Target, a MarR family winged helix-turn-helix transcriptional regulator from Brevundimonas: MRIAFVARAWITRANALFRGRGYTAAQRAHLYVLASKTKGLTQSELAAILRISEASLSRRIKLSIEEGLVSRHPLSGDGRANLIRLEPKGLDALNASDRVAREDRTRLLAGVTDEELAITAKVLKLLMDRVPQTPERPDA

Starting design, an 81-residue minibinder: MSPEDGEDMSYLYFEIYGEALVRQAFSLFKKGYSVDEVTEILRAEGFEVSRSIVRKLKKAYLENGDDVDPQELVYKVSADE

This is the structural model for those sequences.
Amino acid sequence: MRIAFVARAWITRANALFRGRGYTAAQRAHLYVLASKTKGLTQSELAAILRISEASLSRRIKLSIEEGLVSRHPLSGDGRANLIRLEPKGLDALNASDRVAREDRTRLLAGVTDEELAITAKVLKLLMDRVPQTPERPDA
Amino acid sequence: MSPEDGEDMSYLYFEIYGEALVRQAFSLFKKGYSVDEVTEILRAEGFEVSRSIVRKLKKAYLENGDDVDPQELVYKVSADE
């Protein structure tokens, strides 16, 4: 269970760094994507980019709207898709968190070689793709 | 079942993935590989990148060197297509 403990410890550490700054580690990811898509994205598009469930994203978007970090915009007049867009307050939060997160990540990864890091990323990706799949039970 | 466990792993993965991707891309650019060569090498190593993303990474490398946040660069580049 060490990988699950490390993952939880890392996000907990990030949230401790962000304490009193008005944002969370989870909010940082969707704010980054929206900063690059100034016209906005639907929740479905954003969830696909972030590789998280729409249910998890919906909770985060609701909180971000309540805090004024993002907004929901219907396309004019025709009731088509609602777009999620980054607000100026959200961009400010993203920029403030970016420096802190980068400095801490550099320190956490000090002494890790590029090869070690690439292998780690590859293994994590394989597990994230495989573990959600339903296991086969051939002894039925 | 805690939904926090899935989000924890996603957060860890994106932090590691972003750093690994930029380090590998910058190392290859420093060696003089083309955008096409870097794209194929990164894909063979398991990275999910487009040629457009790699081109933007090369632009960032030439403009900034090692000062760029890997996470910011990966998200910003992938979303700008």

The site was mostly helical. Binder helix 1 lay along a nonpolar surface that included target A7, W10, I11, L117 and L124, bordered by basic target residues such as R8, R105 and K125. Binder helix 4 and the preceding loop approached target Y32, D98 and R102. All structures and binding effects were predicted in silico, and none was measured. Each variant was made from, and compared with, the best design up to that point, termed the reference.

Y17F/E19A altered two residues of binder helix 1. Y17 had grazed target A121, while E19 had formed a salt bridge with target R105 and rested on L109 and L117. The predicted verdict on binding was unfavorable, and no reliable pose emerged. Loss of the salt bridge was a plausible cause, although the two replacements were not separated.

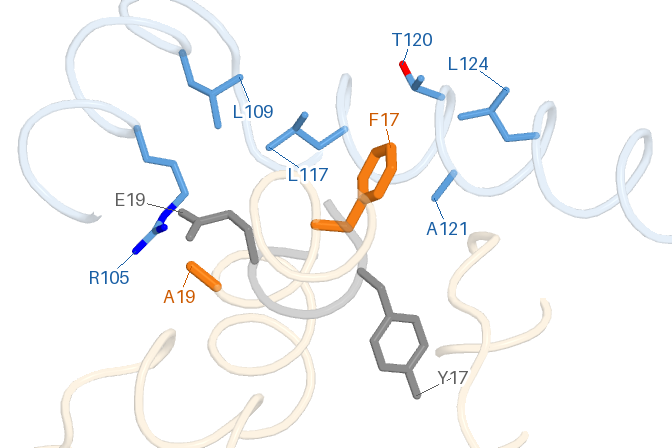
Y17F/E19A near target R105, L109, L117 and A121, with old side chains in gray, new ones in orange and target residues in blue. Dashes in these pictures mark polar contacts in a single prediction; the text follows the consensus of the predictions, so the two can differ.

D69S replaced a binder loop aspartate that paired with target R105, touched R102 and lay near the like-charged D98. Were the binder to adopt it, essentially no change in binding would be expected. S69 only brushed target R102, so relief of repulsion may have offset the lost salt bridge.

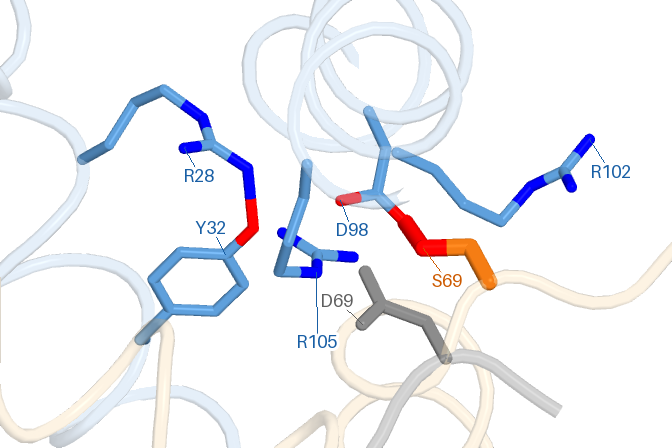
D69S with target D98, R102 and R105.

Y11E replaced a helix 1 tyrosine that lay against target W10, I11, A14 and A25. The binder with Y11E was predicted to fall far short of the reference and could not be placed with confidence. A carboxylate in this nonpolar pocket probably lost both the ring's packing and its own hydration.

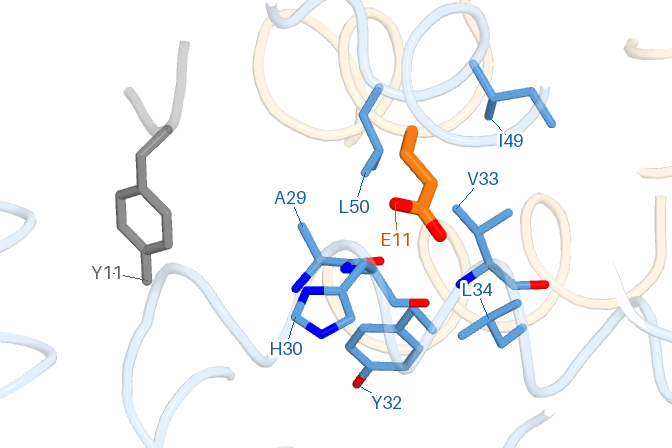
Y11E laid onto the earlier design's pose, with target A29, Y32, V33 and L50.

E48L removed a binder loop carboxylate that formed a salt bridge with target K125. The variant was computed to bind about as well as the reference. L48 still lay against that lysine, suggesting that the charge pair was dispensable.

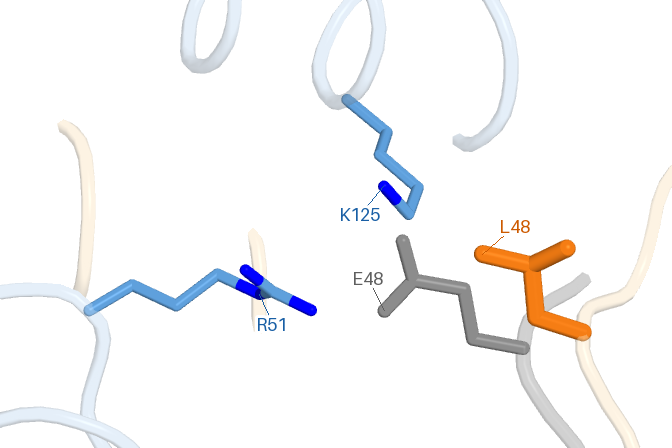
E48L with target R51 and K125.

Y11F removed only the hydroxyl from the binder ring that met target W10, I11, A14 and A25. Under this replacement, predicted affinity held steady. F11 kept the same partners, which implied that the ring mattered more than the hydroxyl. The starting design remained the reference.

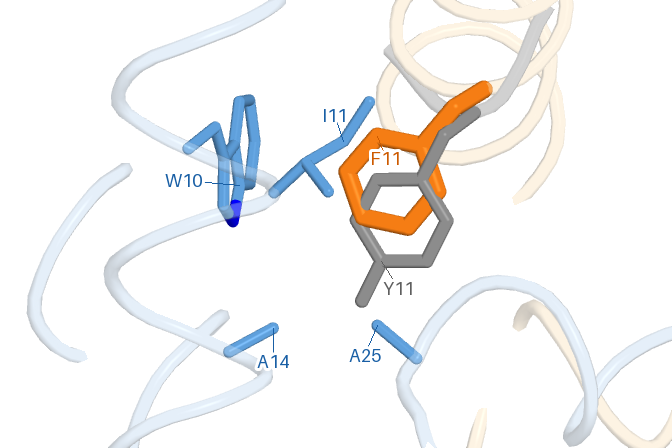
Y11F with target W10, I11, A14 and A25.

Y75R replaced a helix 4 tyrosine that leaned on target Y32. Here the computed verdict was favorable. R75 retained that contact, reached target A35 and L94, hydrogen-bonded to N95 and formed a salt bridge with D98. Arginine probably suited this mixed surface because its long stem could pack while its charged tip met an aspartate that had faced the binder's own acidic D69 and E72. This variant became the reference.

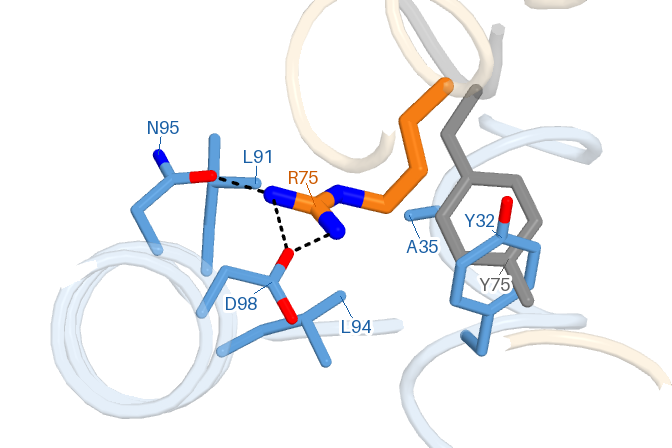
Y75R, with the old binder laid onto the new pose, beside target Y32, A35, L94, N95 and D98.

Y11E was then made in the new reference, where the tyrosine touched target R28 as well as W10, I11, A14 and A25. A large loss of binding was predicted, with no dependable pose. The nearby target arginine apparently could not compensate for a charge in the pocket.

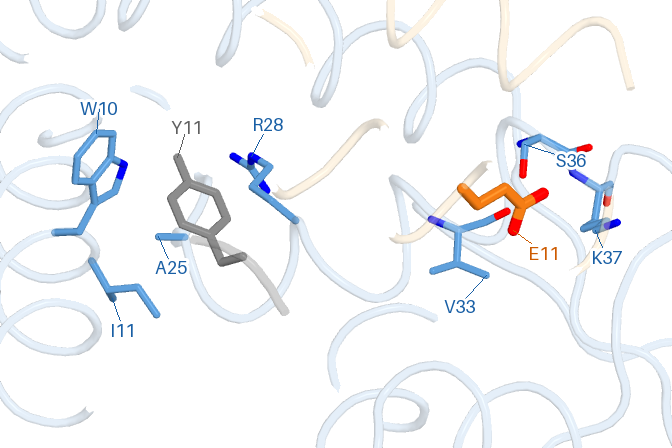
Y11E laid onto the earlier design's pose, with target W10, I11, A25 and R28.

A20G removed the helix 1 methyl group that rested on target L117. The resulting binder was modelled as greatly underperforming the reference, and its placement was uncertain. Glycine gives up side-chain packing and tends to destabilize helices, and either effect could have contributed.

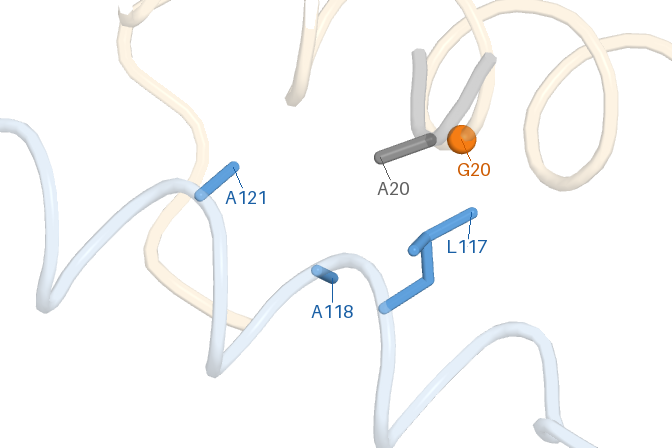
A20G laid onto the earlier design's pose, with target L117, A118 and A121.

Y11E/R23L changed the binder's pocket tyrosine together with an arginine that hydrogen-bonded to the backbone of target V112, paired with D114 and touched L117. The variant was predicted to bind far worse and yielded no trustworthy pose. Because Y11E alone had done the same, the effect of R23L could not be judged.

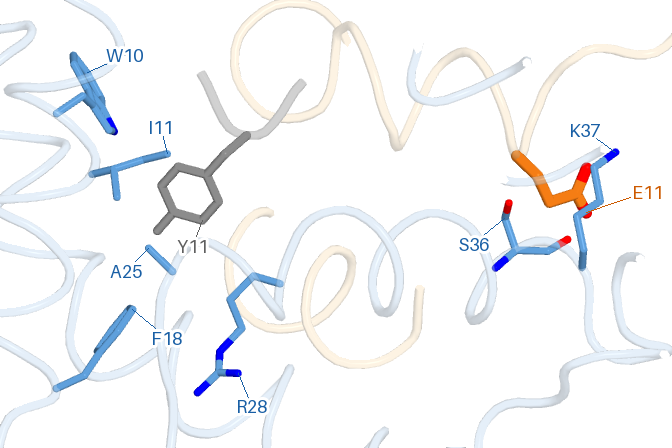
Y11E laid onto the earlier design's pose, with target W10, I11, F18, A25 and R28.

D8V replaced a helix 1 aspartate that formed a salt bridge with target R8 and lay against A7 and I11. Under D8V, computed affinity went up. V8 gave up the salt bridge but nestled against target A7, R8 and I11. The alanine, isoleucine and arginine stem presumably offered a better setting for a small hydrophobic group than for a carboxylate. D8V was carried forward with Y75R.

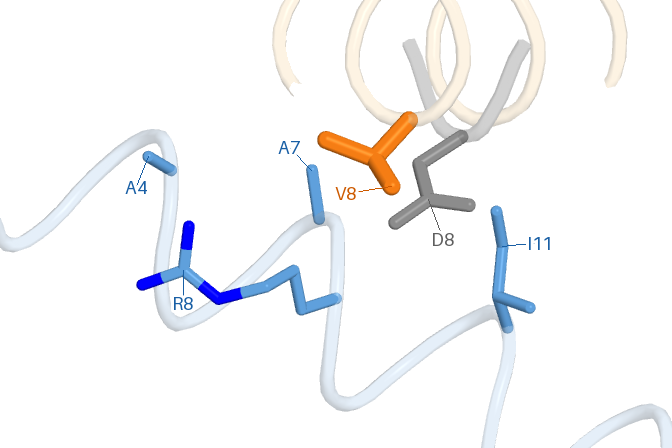
D8V with target A4, A7, R8 and I11.

Y13F removed the hydroxyl from a helix 1 tyrosine that contacted target A121, K125 and M128. The predicted effect on binding was neutral. F13 lost target A121 but stayed on K125 and M128, so the hydroxyl seemed to contribute little.

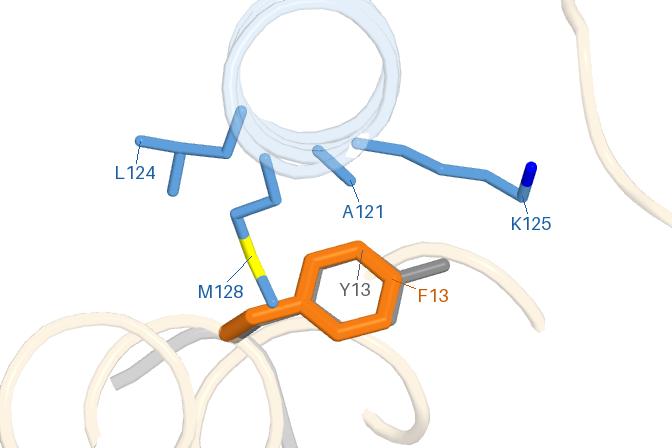
Y13F with target A121, L124, K125 and M128.

Y11R/R75E altered two separate patches. Binder Y11 had touched target I11, A14, A25 and R28, while binder R75 had engaged target Y32, L94, N95 and D98. Adopting both was expected to cause a large loss of binding, and the pose was unresolved. In the reference geometry, one replacement would put a charge in the nonpolar pocket and the other would set an acid against target D98. Either could have been responsible.

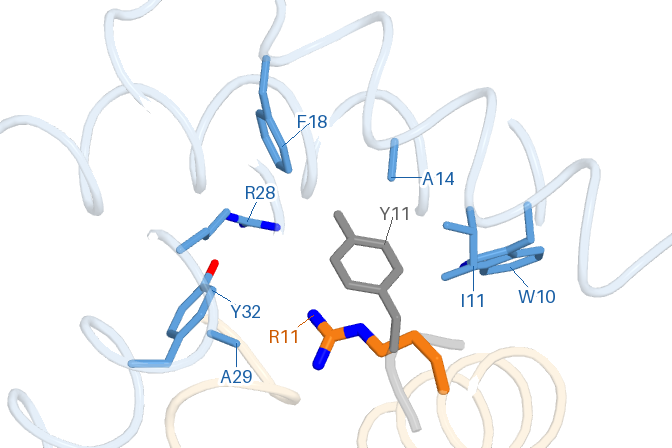
Y11R with target W10, I11, A14, F18 and R28.

E19K reversed the charge of the binder glutamate that paired with target R105 and rested on L117. This binder was predicted to trail the reference by a wide margin. K19 still touched target L117, but the salt bridge was gone and a positive charge probably faced the arginine. Together with Y17F/E19A, this suggested a preference for an acid at binder position 19.

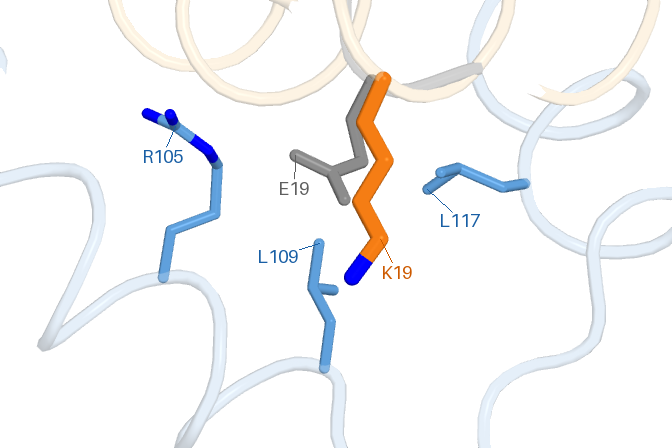
E19K with target R105, L109 and L117.

E4N/Y13L changed a binder loop glutamate that had no stable target contact and the tyrosine lying on target A121, K125 and M128. The variant was computed to bind the target better. N4 barely reached target R8, and L13 kept K125 and M128. Nearby, binder M1 came to rest on target R59, the backbone of binder P3 hydrogen-bonded to target R8, and binder E7 hydrogen-bonded to target S56. A better-seated N-terminus might explain the gain, but neither replacement could be credited alone. Both entered the reference.

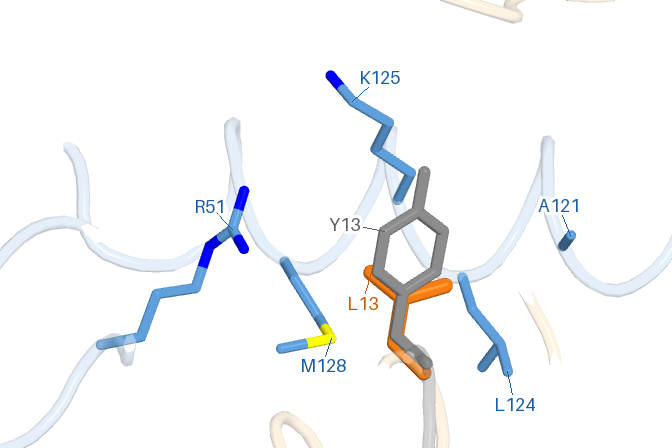
Y13L with target A121, L124, K125 and M128.

A20G was repeated in this background, where the binder alanine still rested on target L117. Predicted affinity went down, though less steeply than before. G20 scarcely touched the leucine, consistent with a useful role for the methyl group.

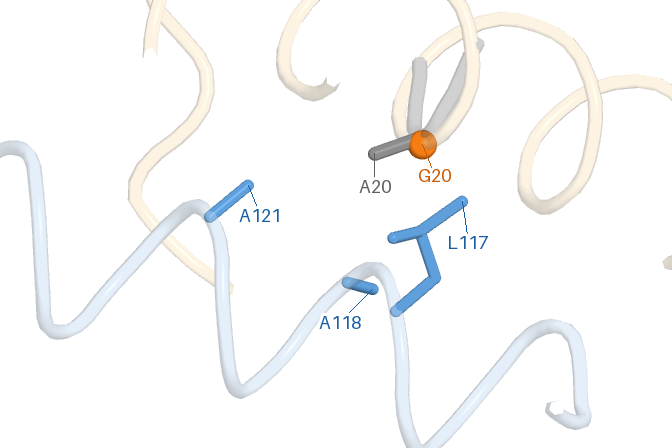
A20G with target L117, A118 and A121.

L57I changed a residue of binder helix 3 that made no persistent contact with the target. The modelled verdict was neutral. I57 likewise stayed clear of the interface, as expected for a conservative replacement there.

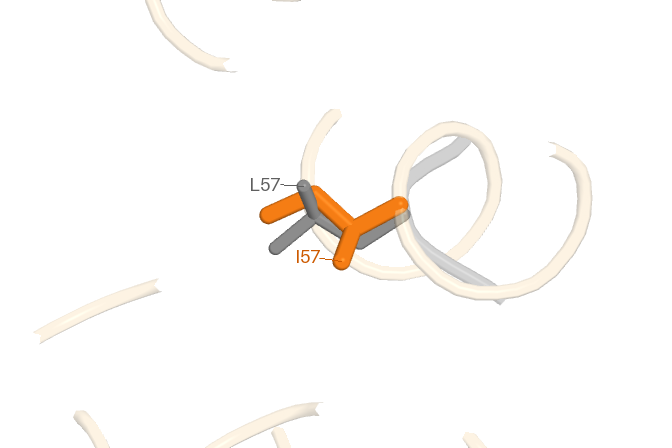
L57I, with no target residue close enough to be drawn.

A20W put a bulky indole in place of the binder methyl group on target L117. Were the binder to take it on, a large loss of binding would be expected. W20 spread across target L117, A118, A121, K122 and K125, but the contacts of binder M1, P3 and E7 with target R59, R8 and S56, respectively, disappeared. The ring may have shifted helix 1 enough to unseat its other end.

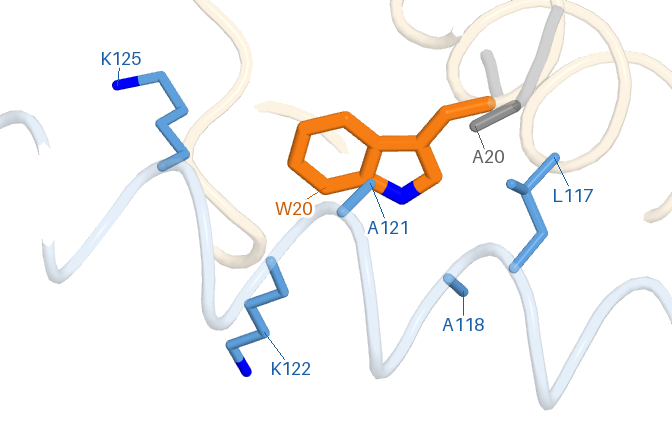
A20W with target L117, A118, A121, K122 and K125.

The best design overall carried E4N/D8V/Y13L/Y75R. It was predicted to bind far better than the starting design, and its interface was modelled with confidence.

Final design: MSPNDGEVMSYLLFEIYGEALVRQAFSLFKKGYSVDEVTEILRAEGFEVSRSIVRKLKKAYLENGDDVDPQELVRKVSADE

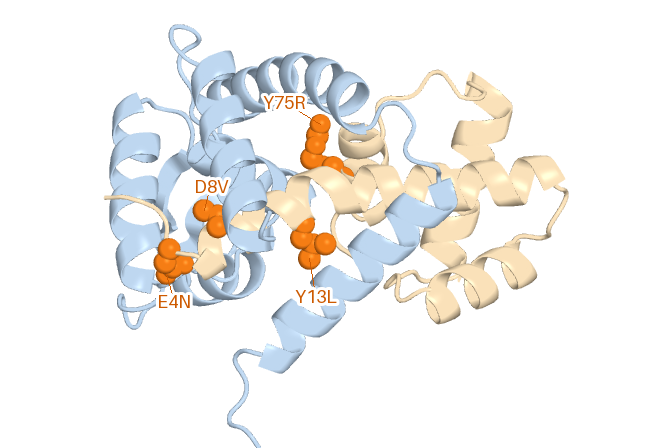
The final complex, with the target in pale blue, the binder in pale orange and side chains that differ from the start as orange spheres.

For this target, the predictions favored a helix with a nonpolar face and well-placed flanking charges. On binder helix 1, they favored valine over aspartate at position 8, an aromatic ring at 11 for the pocket around target I11, A14 and A25, a glutamate at 19 opposite target R105, and alanine at 20 against target L117. On helix 4, they favored arginine at 75, spanning target Y32, N95 and D98. Binder position 13 accommodated tyrosine, phenylalanine or, alongside E4N, leucine, while positions 48, 57 and 69 tolerated the replacements tried. Binder L12, I16 and R23 also sat in the interface but were not tested individually. The predictions argued against a charge at binder position 11, a positive charge at 19, and either glycine or a bulky ring at 20.